Student: The target is an Acidobacteriota protein containing a histidine kinase dimerisation/phosphoacceptor domain, and the binder is a nanobody, numbered sequentially along its chain.

Target: MGTRDSSGGVNGGCSADFGEILRHEVNNPLTGILGNAEMLLAKRDYLPASAIERLETIAHLAVRLRETVRRLSSALELRLAG

Starting design: QVQLVESGGGLVQAGGSLRLSCAASRRDENTASMAWFRQAPGKEREFVAKIFLPLGSATYGDSVKGRFTISRDKGKNTVYLQMDSLKPEDTAVYYCAAIEPVYGGGSYERYTYWGQGTQVTVSS

Structure prediction before any mutation:
């Protein structure tokens, strides 16, 4: 009888964990970046127009990067599953 | 590139309401904001409303505050302008715009993509 299953832990999450770890490691700083930009933009009446434009750019880039990481993580998981 | 198609314009009596729609050909991650502008004959194009897509926050021109509401659907492909308490001075061609910032430029250049416009006529 083959003994591939010294334990269920070998299967349980090793390949799935990589995508989740990658997303968590990137999303933590992105959430901070987006949150700080949002806090400043909540007080836009006290900011010059150029500061508002830079903060909106920062927020837009953070959201785009989060979406990019999600797409790349999903594409990697599909390749590993196959 | 993104193509924008406005709809929902028409003739309405003063005090009435209309809802404009702007459908984008696809979801575009490069678009930071969607906006409405309007232009009456012989006048310069006027800002009406903007929605900043990452945060969902809206800003409005002074002449429409409290009467118009910009919103978007869940998919972010369609933006709406709800126009209430319409006045004859709201008569104009309404244009949808998608605003794509150019990153890294020294003077913050932007690409603006325009729809074809939809006529709104408010009779007294």
């Amino acid at each position: 009888m083959g003994t591939r299953d010294s334990s269920g832990g070998v299967n349980g999450g090793c390949s799935a964990d990589f995508g989740e770890i990658l997303r968590h490691e990137v999303n933590n700083p992105l959430t901070g970046i987006l949150g700080n930009a949002e806090m400043l933009l909540a007080k836009r009446d006290y900011l010059p127009a150029s500061a508002i434009e830079r903060l909106e750019t920062i927020a837009h880039l953070a959201v785009r990067l989060r979406e990019t990481v999600r797409r790349l993580s999903s594409a990697l998981e599909l390749r590993l599953a196959g | 590139q993104v193509q924008l198609v406005e709809s929902g314009g028409g003739l309405v009596q003063a005090g009435g309401s209309l809802r404009l729609s702007c459908a984008a050909s696809r979801r575009d991650e490069n678009t930071a904001s969607m906006a409405w502008f309007r232009q009456a004959p012989g006048k310069e194009r006027e800002f009406v409303a903007k929605i900043f897509l990452p945060l969902g926050s809206a800003t409005y021109g002074d002449s429409v505050k409290g009467r118009f509401t910009i919103s978007r659907d869940k998919g972010k492909n369609t933006v709406y302008l709800q126009m209430d308490s319409l006045k004859p001075e709201d008569t104009a061609v309404y244009y949808c715009a998608a605003i794509e910032p150019v990153y890294g430029g020294g003077s913050y250049e932007r690409y603006t993509y325009w729809g074809q416009g939809t006529q709104v006529t408010v009779s007294s």

How does this design sit on the target?

Tutor: The predictions cannot place it with any certainty. All structures and binding effects here are computed, and none of these binders has been made or tested.

Student: What does Pro54Gly in the binder's CDR2 do?

Tutor: Predicted affinity falls. Glycine allows more backbone freedom than proline, but neither version settles on the target, so contacts offer no explanation.

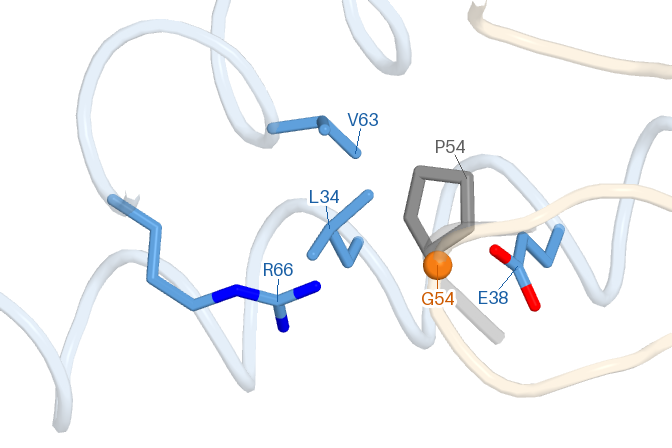
Pro54Gly near target Leu34, Glu38 and Val63, with the old binder overlaid on the new pose, the old side chain gray, the new orange and target residues blue. Throughout, dashed lines are the polar contacts of just the one model drawn; some don't hold up in repeat predictions, and the text doesn't count them.

Student: And Asn30Thr in CDR1 with Phe52Lys in CDR2?

Tutor: This mutant ranks worse than the start. It trades an amide for a hydroxyl and an aromatic ring for a positive charge, and its position remains uncertain.

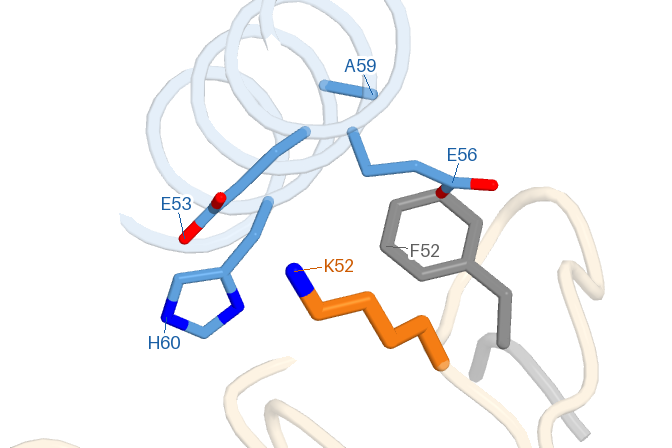
Phe52Lys with target Glu53, Glu56, Ala59 and His60.

Student: What about Asn30Tyr and Ala32Ile, both in CDR1?

Tutor: The pair is inferior to the start by the score. The added bulk brings no dependable binding arrangement.

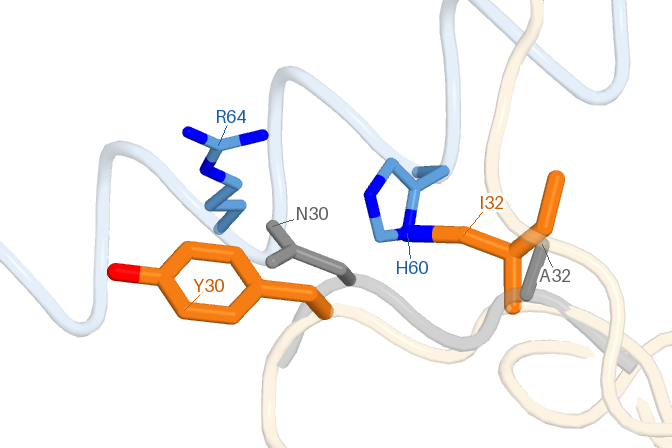
Asn30Tyr and Ala32Ile with target His60 and Arg64.

Student: Suppose each loop changes, with Glu29Trp in CDR1, Phe52Asn in CDR2 and Tyr103Leu in CDR3?

Tutor: That mutant is predicted to bind more weakly than the start. It too lacks a reliable placement, and no single replacement can be blamed.

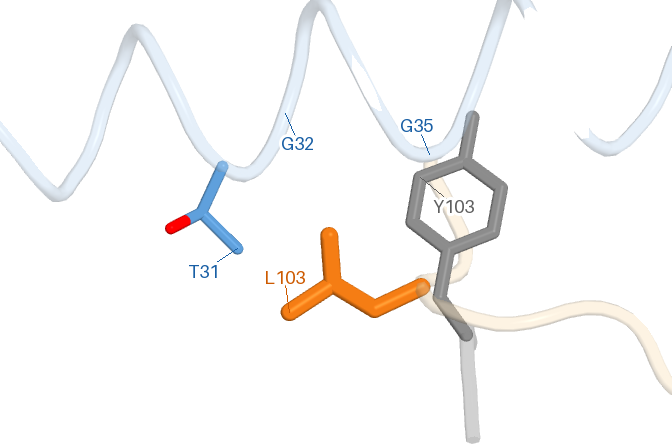
Tyr103Leu near target Thr31, Gly32 and Gly35, with the old binder overlaid on the new pose.

Student: And Phe52Asn with Tyr103Asp?

Tutor: It ranks worse than the start. Aromatic rings give way to small polar groups, with still no trustworthy interface to interpret.

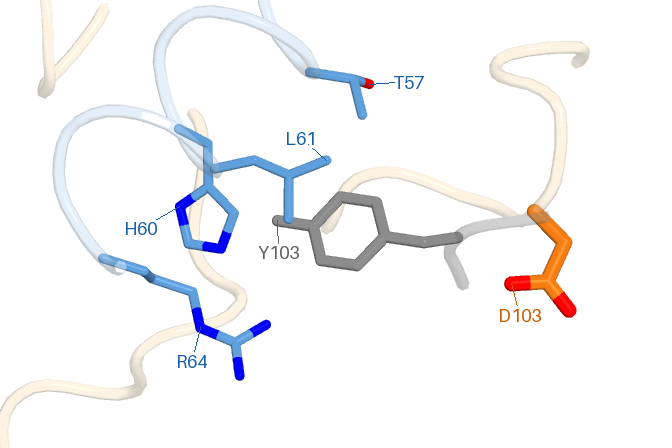
Tyr103Asp with target Thr57, His60, Leu61 and Arg64.

Student: What does Lys50Arg in CDR2 do?

Tutor: Predicted affinity rises, making this the best design so far. The binder now settles against a helical face, where its Arg50 forms a salt bridge with target Glu56, despite lying near the target's positive Arg44. Lysine has the same charge, so arginine's longer reach and broad hydrogen-bonding tip probably matter.

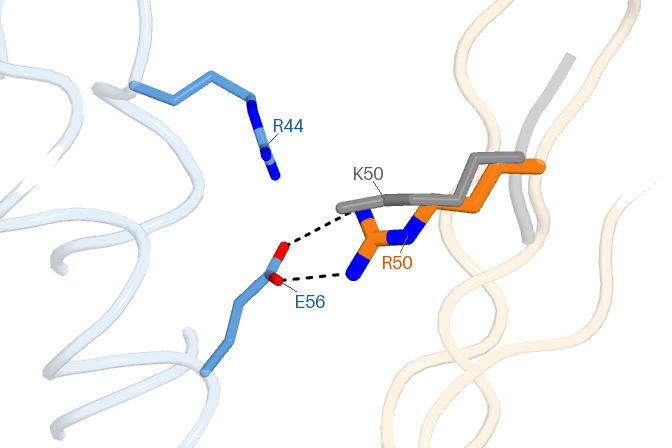
Lys50Arg with target Arg44 and Glu56.

Student: Keeping Arg50, what about Ala32Lys, Phe52Ile and, in CDR3, Tyr108Leu?

Tutor: Predicted affinity falls sharply. Before, binder Ala32 rests against target His60, Phe52 against target Glu56 and Ala59, and Tyr108 against target Glu53. Afterward the binder's position is uncertain again. Crowding by lysine or the loss of either ring could be responsible.

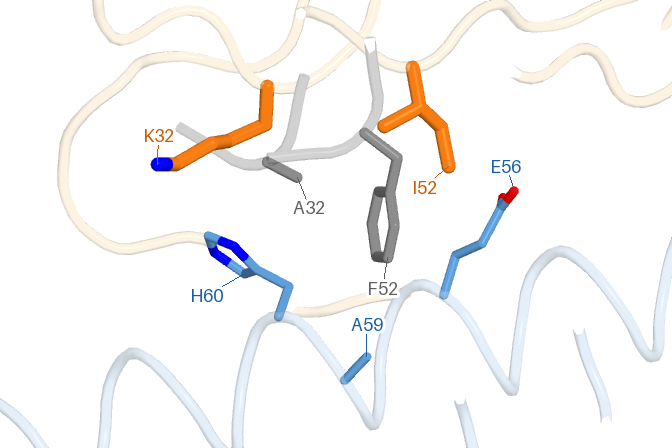
Ala32Lys and Phe52Ile with target Glu56, Ala59 and His60.

Student: And Tyr108Trp alone?

Tutor: It ranks worse than the Arg50 design. Tyrosine leans on target Glu53, whereas the tryptophan mutant has no settled position. The larger ring may not fit these surroundings.

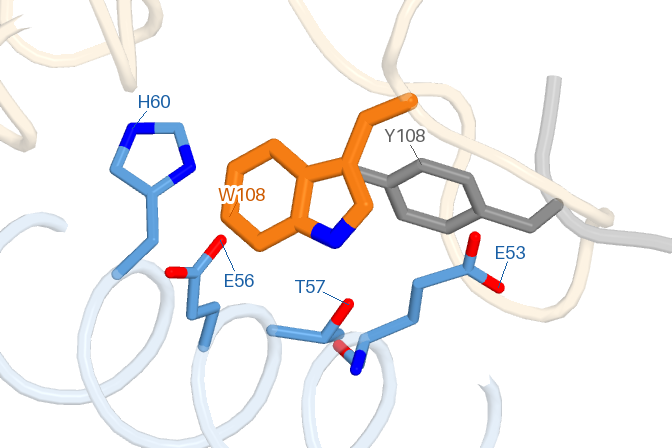
Tyr108Trp overlaid on the earlier design's pose, with target Glu53, Glu56, Thr57 and His60.

Student: What if Tyr108Trp comes with Leu55Phe in CDR2 and Pro101Ile in CDR3?

Tutor: This mutant is predicted to bind more tightly, and all three replacements are carried forward. Binder Phe55 keeps leucine's contacts with target Leu34 and Glu38 and adds Ala37 and Ala59. Ile101 touches target Thr57 as well as His60, which proline already meets.

CDR3 also rearranges. Trp108 lies against target Leu61 and Arg64 instead of Glu53, binder Tyr103 lets go of target Thr57 and His60, and binder Arg110 meets target Glu53 and forms a salt bridge with Glu56. Tryptophan's effect seems to depend on the accompanying replacements.

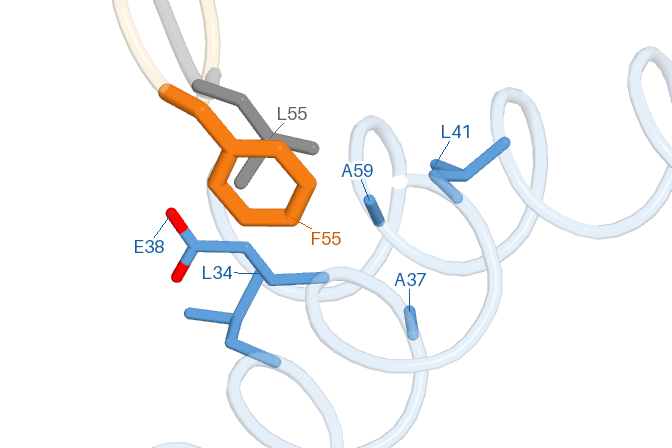
Leu55Phe with target Leu34, Ala37, Glu38, Leu41 and Ala59.

Student: How do Phe52Gln, Phe55Leu and Arg110Ala fare?

Tutor: They are far inferior by the score, and the binder no longer has a dependable placement. Together they remove the rings covering target Ala59 and its surroundings, along with Arg110's salt bridge to target Glu56 and hydrogen bond to the Glu53 backbone. The losses cannot be weighed separately.

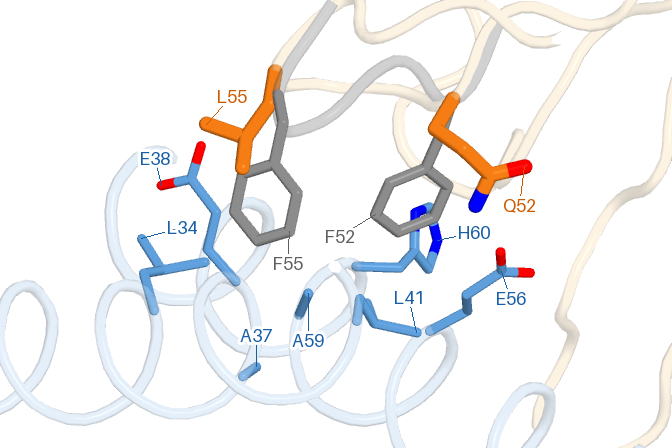
Phe52Gln and Phe55Leu overlaid on the earlier design's pose, with target Leu34, Glu38, Glu56 and Ala59.

Student: What about Glu100Lys and Val102Ile in CDR3?

Tutor: The mutant ranks better and becomes the best design so far. Neither position touches the target consistently, before or after, so contacts do not explain it. An effect on loop shape or overall charge is possible.

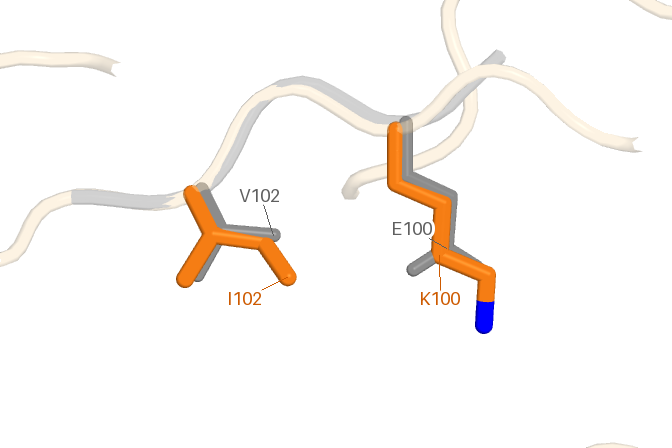
Glu100Lys and Val102Ile, with no target residue close enough to draw.

Student: And Glu29Ser with Thr31Met in CDR1?

Tutor: It is predicted to bind much more weakly. Binder Glu29 forms salt bridges with target Arg64 and Arg71, and a backbone hydrogen bond to His60. Serine merely rests against Arg64. Binder position 31 only grazes target His60 either way, so losing the acid is the likelier cause.

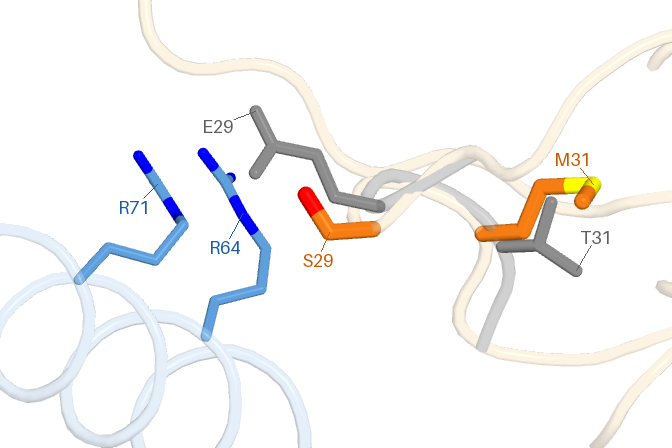
Glu29Ser and Thr31Met with target Arg64 and Arg71.

Student: What happens with Glu29Arg and Ile101Gln?

Tutor: Predicted affinity falls. Binder Arg29 keeps the backbone bond to target His60 and hydrogen-bonds to Thr68, but gives up the salt bridges and puts positive charge near Arg71. Gln101 leaves target His60, making hydrogen bonds to Thr57 and, through backbone, to Arg64. Binder Arg110 switches its salt bridge from target Glu56 to Glu53. The new bonds may only partly offset the lost charge pairing and nonpolar contact.

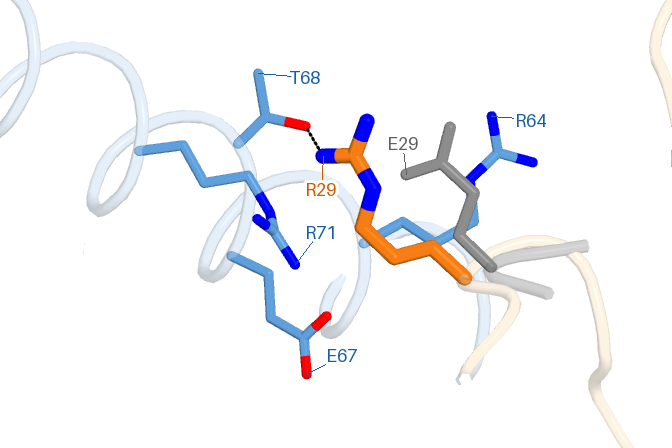
Glu29Arg with target Arg64, Glu67, Thr68 and Arg71.

Student: And Phe55Leu by itself?

Tutor: It ranks worse than the best design so far. Phenylalanine here spans target Leu34, Ala37, Glu38, Leu41 and Ala59, while leucine reaches only Leu34 and Glu38. This isolates position 55, and suggests that the broad ring covers the largely nonpolar patch more fully.

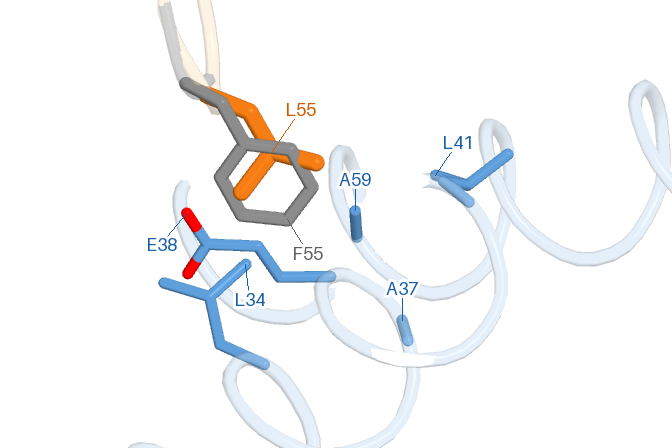
Phe55Leu with target Leu34, Ala37, Glu38, Leu41 and Ala59.

Student: What about Ala32Ile with Ile101Leu?

Tutor: By the score, that mutant is inferior. Both positions still touch target His60, and 101 still meets Thr57. Binder Arg110 gains a hydrogen bond to the backbone of target Glu53, but binder Pro54 loses target Val63. The altered shapes may nudge CDR2 away, though the contacts say little.

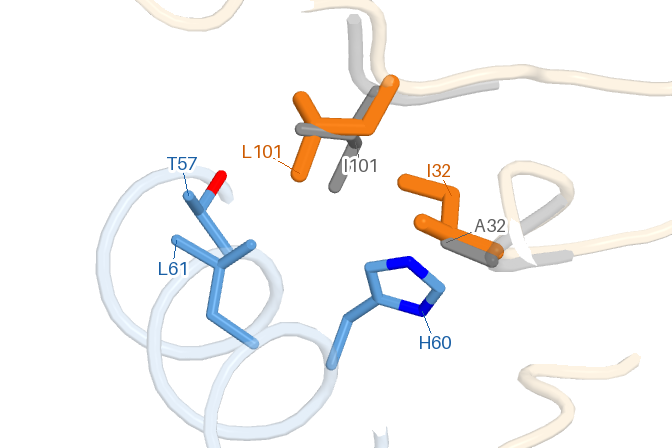
Ala32Ile and Ile101Leu with target Thr57, His60 and Leu61.

Student: And Asn30Asp with Phe55Leu?

Tutor: Weaker binding is predicted. Binder Asp30 turns asparagine's hydrogen bond with target Arg64 into a salt bridge, but binder Glu29 loses that arginine, as though the acids compete. Leu55 misses target Ala37 and Leu41, Ile101 leaves target Thr57, and Arg110 gains a salt bridge with target Glu53. Since Phe55Leu already ranks worse alone, aspartate's own effect is unclear.

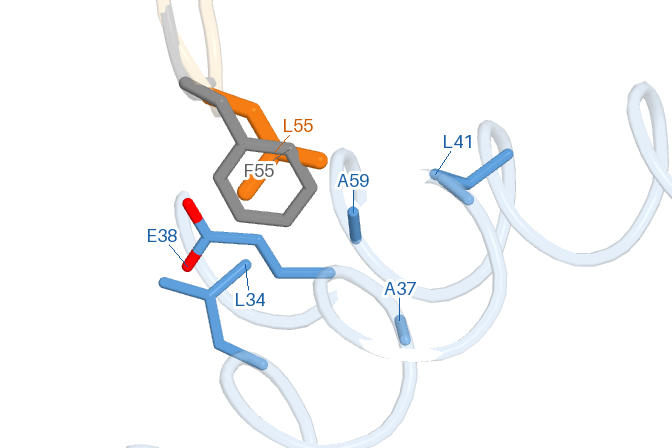
Phe55Leu in the Asn30Asp mutant, with target Leu34, Ala37, Glu38, Leu41 and Ala59.

Student: What about Asn30Arg with Gly56Asp in CDR2?

Tutor: Predicted affinity rises, and both are kept. Binder position 30 exchanges its hydrogen bond to target Arg64 for a backbone hydrogen bond to His60, and Trp108 loses contact with Arg64. Binder position 56 has no lasting contact either way. These shifts do not clearly explain the gain, or which replacement supplies it.

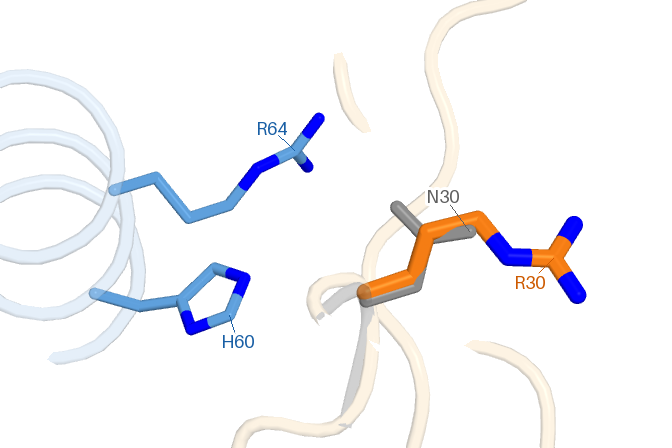
Asn30Arg with target His60 and Arg64.

Student: Which design is best overall?

Tutor: That last mutant, which ranks far better than the start, with a moderately confident predicted interface. It carries Asn30Arg, Lys50Arg, Leu55Phe, Gly56Asp, Glu100Lys, Pro101Ile, Val102Ile and Tyr108Trp.

Final design: QVQLVESGGGLVQAGGSLRLSCAASRRDERTASMAWFRQAPGKEREFVARIFLPFDSATYGDSVKGRFTISRDKGKNTVYLQMDSLKPEDTAVYYCAAIKIIYGGGSWERYTYWGQGTQVTVSS

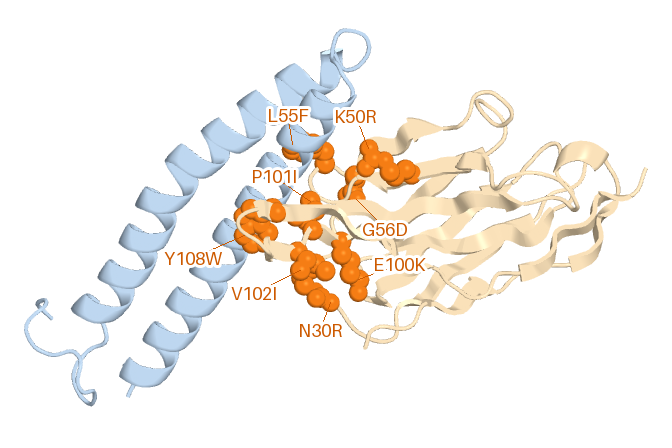
The whole final complex, with the target pale blue, the binder pale orange and side chains that differ from the start as orange spheres.

Student: So what does this target want from a binder?

Tutor: The predictions favor nonpolar cover for its helical face, flanked by matching charges. The clearest preferences, each isolated by a single replacement, are arginine over lysine at binder position 50, pairing with target Glu56, and phenylalanine over leucine at 55, covering target Leu34, Glu38 and Ala59.

Combined replacements and contacts also favor an acid at binder 29 facing target Arg64 and Arg71, and arginine at 110 facing target Glu53 and Glu56. Around target Ala59 and His60 they favor a small Ala32, an aromatic Phe52, a compact Pro54 and a branched Ile101. Trp108 suits target Leu61, but is favored only alongside other changes.

The predictions argue against neutralizing or reversing the charge at binder 29, enlarging 32, or removing the rings at 52 and 55.